# Nanobody variants against Collinsella HPr

The target is the phosphocarrier protein HPr from Collinsella.

Target sequence: MYSKTTTIVNASGLHARPAAVFAKQAGAYESKVTIRNITKASSALDATSMLSIMMLAAKQGDEVEIAAEGADEEKAVDELVQLLEDGCGE

Starting nanobody, numbered sequentially: EVQLVESGGGLVQTGGSLRLSCTASGSISRFNPMGWYRQVPGTQYELVAGIIGSTPVKYEDSVKGRFTISRDNAKNTLYLQMNSLKPEDTGMYYCAGRLKVTKGDSWGQGTQVTVSS

All structures and binding effects here are computed, reflecting how a model judges the interface rather than any measurement.

## Lys58Gln

Q: What does glutamine in place of the nanobody's Lys58 do?

A: The predicted effect is positive, and this variant becomes the current lead. In CDR2, lysine lies against HPr's Lys40 and Ala57, while glutamine keeps only Ala57. Removing a positive charge beside a target lysine plausibly relieves repulsion.

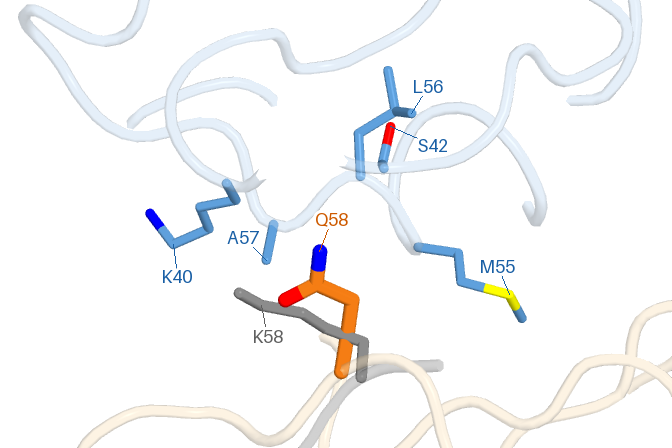
Lys58Gln (old side chain gray, new orange) near target Lys40 and Ala57 (blue). Dashes in these pictures mark polar contacts in a single prediction; a bond that most other predictions lack is treated as absent in the text.

## Pro56Asn and Arg98Tyr

Q: How about asparagine in place of Pro56 and tyrosine in place of Arg98?

A: The pair outperforms in silico and is carried forward. Unlike proline, Asn56 engages HPr, hydrogen bonding to the backbone of Lys40 and Ala41. In CDR3, Tyr98 trades arginine's salt bridge with target Asp46 and hydrogen bond to Thr48 for a hydrogen bond and packing with Asp46. Either mutation could be responsible.

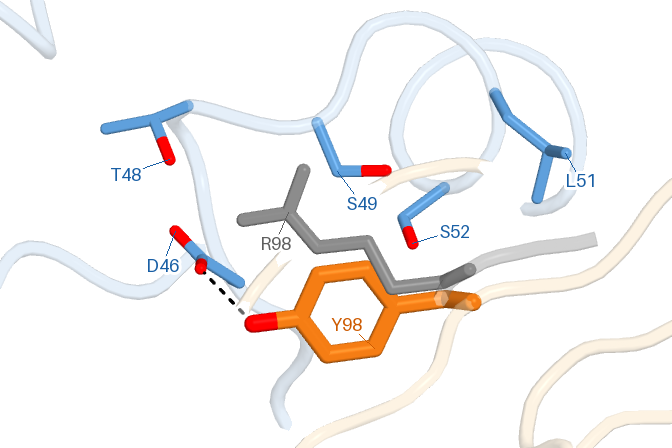
Arg98Tyr beside target Asp46, Thr48 and Ser49.

## Pro33Lys, Ile52Pro, Tyr98Trp and Ser106Asn

Q: What follows from lysine in place of Pro33, proline of Ile52, tryptophan of Tyr98 and asparagine of Ser106?

A: The predicted effect is strongly negative, so the current lead stays. No reliable bound arrangement emerges. Pro33 in CDR1 and Ile52 in CDR2 normally cover HPr's Leu45 and Met55, a greasy surface that may suit lysine poorly, but no single cause can be identified.

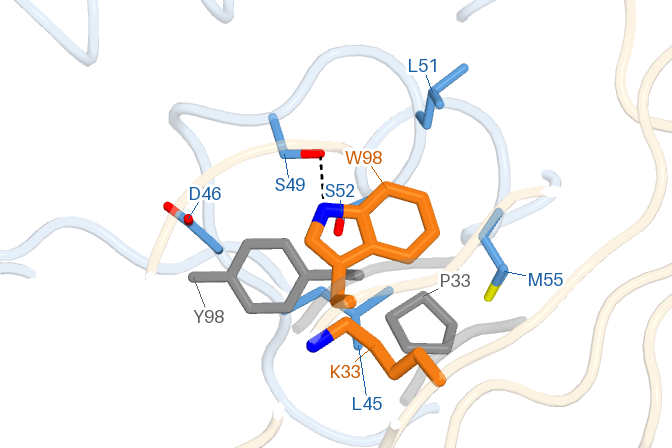
Tyr98Trp and Pro33Lys with target Leu45, Asp46 and Met55.

## Met34Ile

Q: Does isoleucine in place of Met34 matter?

A: The predicted effect is neutral, and methionine stays. Either CDR1 side chain only grazes HPr's Met55.

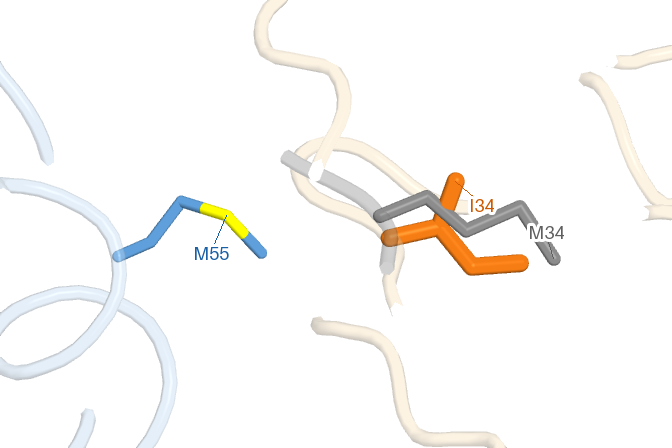
Met34Ile near target Met55.

## Lys100Arg

Q: What about arginine in place of Lys100?

A: It ties in silico and is not kept. Lysine at this CDR3 position has no consistent partner, and arginine merely approaches HPr's similarly charged Lys32.

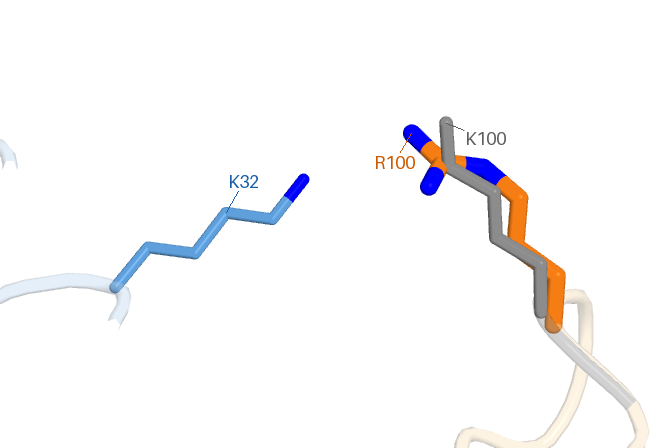
Lys100Arg near target Lys32.

## Pro33Val, Ile51Tyr, Ile52Asp and Lys100Arg

Q: How does the nanobody fare with valine in place of Pro33, tyrosine of Ile51, aspartate of Ile52 and arginine of Lys100?

A: It outperforms in silico, and all four mutations enter the current lead. Val33 adds HPr's Leu51 to proline's contacts with Leu45, Ser52 and Met55. Asp52 leaves target Met55 but keeps Leu45 and hydrogen bonds to Ser43's side chain and backbone, both natural partners for a carboxylate. Arg100 now forms a salt bridge with target Asp46, while position 51 remains marginal. The credit cannot be divided here.

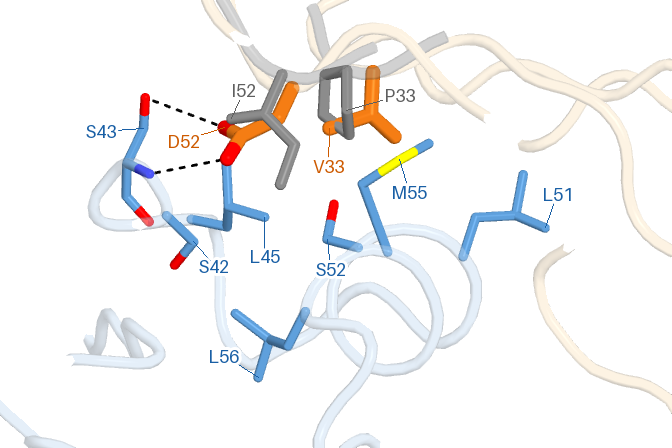
Ile52Asp and Pro33Val with target Ser43, Leu45, Leu51 and Met55.

## Asp52Ile and Tyr98Arg

Q: What happens with isoleucine in place of Asp52 and arginine in place of Tyr98?

A: The variant underperforms badly in silico and is dropped. Isoleucine regains HPr's Met55 but cannot make the Ser43 hydrogen bonds. Arg98 retains only target Ser49, losing Asp46 and Leu51, and the nanobody's Arg100 loses its salt bridge. These combined losses probably explain the decline.

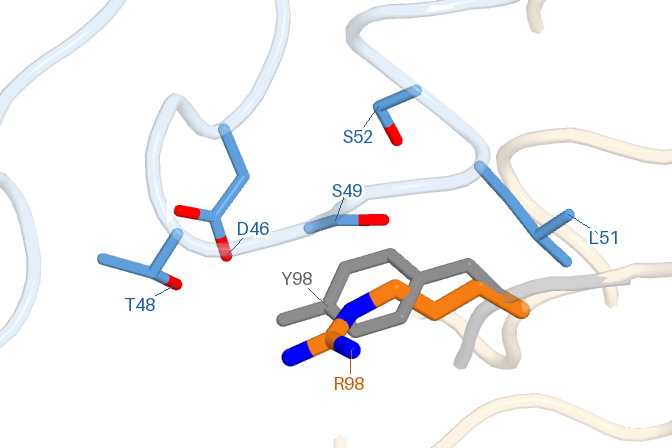
Tyr98Arg with target Asp46, Ser49 and Leu51.

## Arg100Lys

Q: And lysine in place of Arg100?

A: The predicted effect is negligible, so arginine remains. Lysine gives up both the salt bridge to HPr's Asp46 and the proximity to Lys32. These may offset each other, or both may matter little.

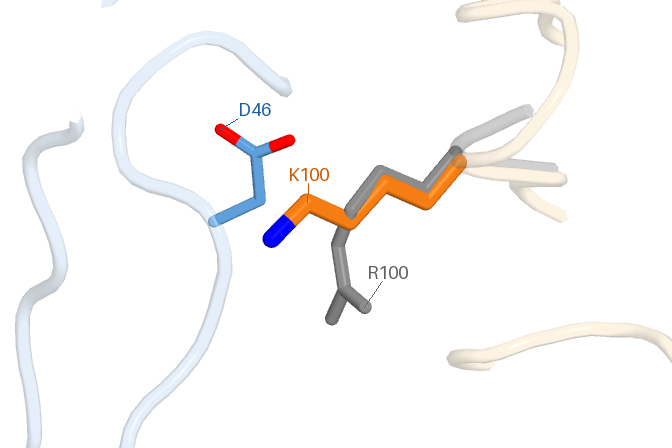
Arg100Lys beside target Asp46.

## Gln58Glu

Q: What does glutamate in place of Gln58 do?

A: The predicted effect is negative, and glutamine stays. Glutamine now rests on HPr's Ser42, whereas glutamate only brushes Met55 and forms no salt bridge with Lys40. The nanobody's Asp52 also loses its bond to target Ser43's backbone. Since glutamine beats both charged residues tried, this site seems to prefer neutrality.

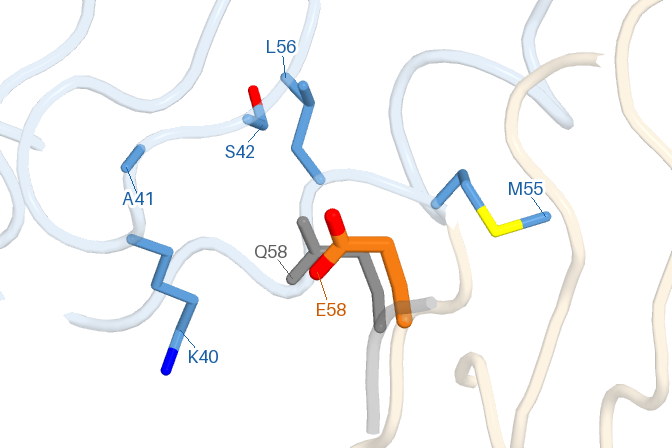
Gln58Glu near target Lys40, Ser42 and Met55.

## Met34Ile, Gly35Ser, Asp52Trp and Ser106Pro

Q: What comes of isoleucine in place of Met34, serine of Gly35, tryptophan of Asp52 and proline of Ser106?

A: This variant falls far behind in silico and is discarded. Tryptophan spreads across HPr's Ser42, Ser43, Leu45 and Met55 but loses the Ser43 backbone bond, and the nanobody's Val33 comes off target Leu45 and Leu51. Bulk may disrupt the fit, although Ser35 and Pro106 could strain the nanobody despite having little target contact.

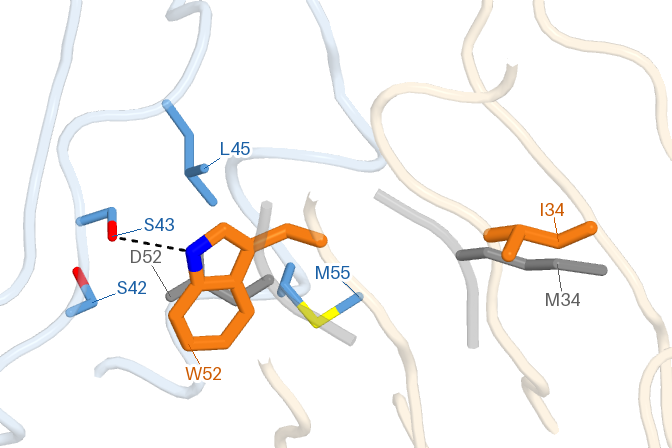
Asp52Trp and Met34Ile with target Ser43, Leu45 and Met55.

## Val33Leu, Tyr51His, Asp52Leu and Tyr98Ile

Q: What about leucine in place of both Val33 and Asp52, histidine of Tyr51 and isoleucine of Tyr98?

A: A strongly negative predicted effect leaves the current lead unchanged. Leu33 touches only HPr's Met55, Leu52 loses the Ser43 bonds, and Ile98 keeps Leu51 but abandons Asp46. His51 has no stable contact. Hydrocarbon side chains apparently cannot replace the polar pairings, though no mutation is isolated.

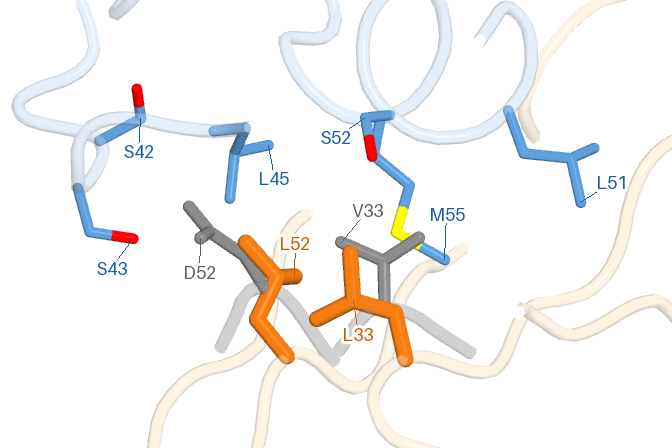
Asp52Leu and Val33Leu with target Ser43, Leu45 and Met55.

## Asp52Glu

Q: How does glutamate in place of Asp52 fare?

A: It runs level in silico, and aspartate stays. The longer side chain preserves both hydrogen bonds to HPr's Ser43 and the Leu45 contact, suggesting that the carboxylate matters more than its exact reach.

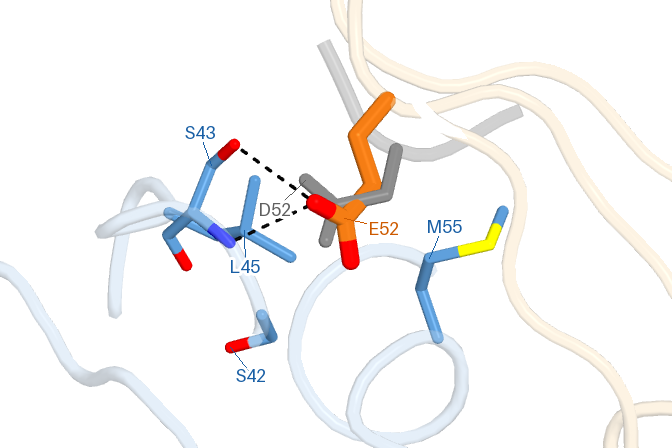
Asp52Glu with target Ser42, Ser43 and Leu45.

## Asp105Glu

Q: And glutamate in place of Asp105?

A: The predicted effect is neutral, so it is not adopted. In CDR3, aspartate simply rests on HPr's Leu51, while glutamate adds hydrogen bonds to Ser49 and the backbone of Met50 and Leu51. The contacts do not explain why this brings no gain.

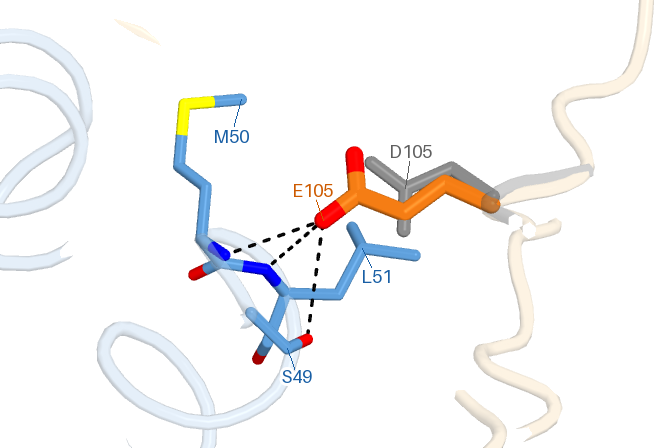
Asp105Glu with target Ser49, Met50 and Leu51.

## Val33Pro, Asp52Ile, Tyr98Arg and Arg100Lys

Q: What results from proline in place of Val33, isoleucine of Asp52, arginine of Tyr98 and lysine of Arg100?

A: The variant underperforms in silico and is set aside. Positions 33 and 98 lose HPr's Leu51, Ile52 loses Ser43, and Lys100 has no lasting partner. Arg98 does form a salt bridge with target Asp46 here, perhaps explaining why the decline is milder than with Ile52 and Arg98 alone.

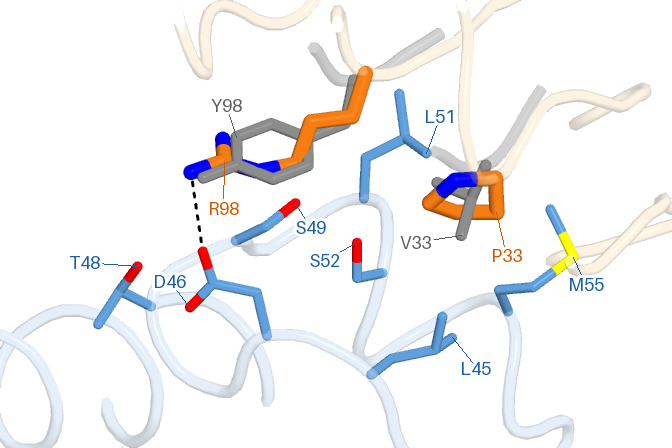
Tyr98Arg and Val33Pro with target Asp46, Leu51 and Met55.

## Met34Leu and Asn56Lys

Q: What about leucine in place of Met34 and lysine in place of Asn56?

A: The predicted effect is negligible, and neither is kept. Position 34 still only skims HPr's Met55. Asn56 by now has little hold on the target, and lysine's hydrogen bond to HPr's Ala41 backbone brings no evident benefit.

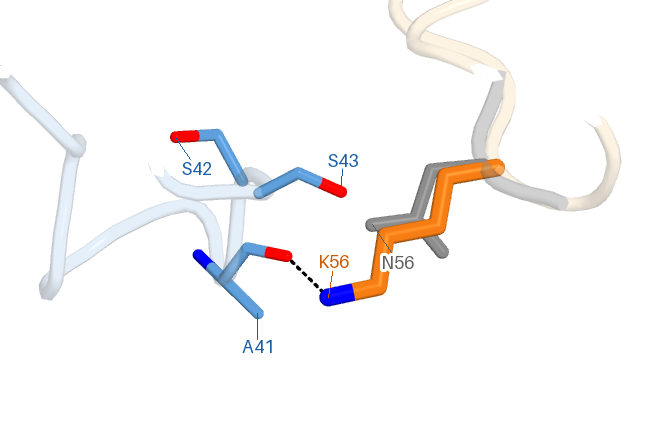
Asn56Lys beside target Ala41, Ser42 and Ser43.

## Gly50Asn, Tyr51Ile, Asp52Ser and Arg100Lys

Q: What happens with asparagine in place of Gly50, isoleucine of Tyr51, serine of Asp52 and lysine of Arg100?

A: The predicted effect is sharply negative, and the current lead stands. The variant cannot be placed on HPr with confidence. Lys100 is harmless alone, so suspicion falls on CDR2, where Ser52 removes the carboxylate that binds target Ser43 and Asn50 might crowd target Met55.

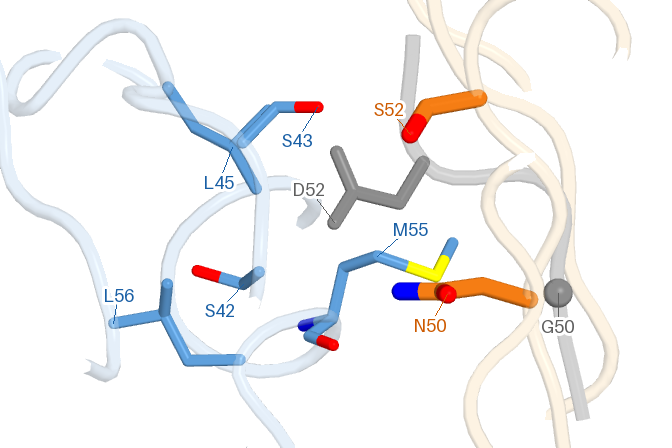
Asp52Ser and Gly50Asn, laid onto the earlier design's pose, near target Ser43, Leu45 and Met55.

## What HPr wants from a binder

The best design carries Val33, Tyr51, Asp52, Asn56, Gln58, Tyr98 and Arg100. It far outperforms the start in silico, with a confidently predicted interface.

Final sequence: EVQLVESGGGLVQTGGSLRLSCTASGSISRFNVMGWYRQVPGTQYELVAGYDGSTNVQYEDSVKGRFTISRDNAKNTLYLQMNSLKPEDTGMYYCAGYLRVTKGDSWGQGTQVTVSS

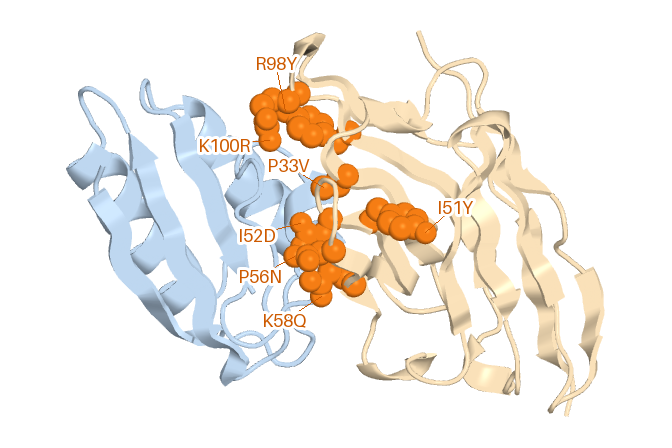
The final complex, with the target pale blue, the nanobody pale orange and side chains differing from the start as orange spheres.

The predictions favor covering HPr's hydrophobic Leu45, Leu51, Met54 and Met55 with a compact side chain such as valine at nanobody position 33, supported by the unchanged framework residues Tyr37, Leu47 and Trp107. Around that patch, they favor a carboxylate at 52 for target Ser43, tyrosine at 98 for target Asp46 and Leu51, and neutral glutamine at 58. Much of the evidence for 33, 52 and 98 comes from combined mutations.

Nanobody positions 34, 56, 100 and 105 tolerate the alternatives tried against the current lead without another disruptive change, and extra polar contacts there need not improve predicted binding. The predictions discourage a charge at 58 and combinations that strip the carboxylate from 52 or the tyrosine from 98.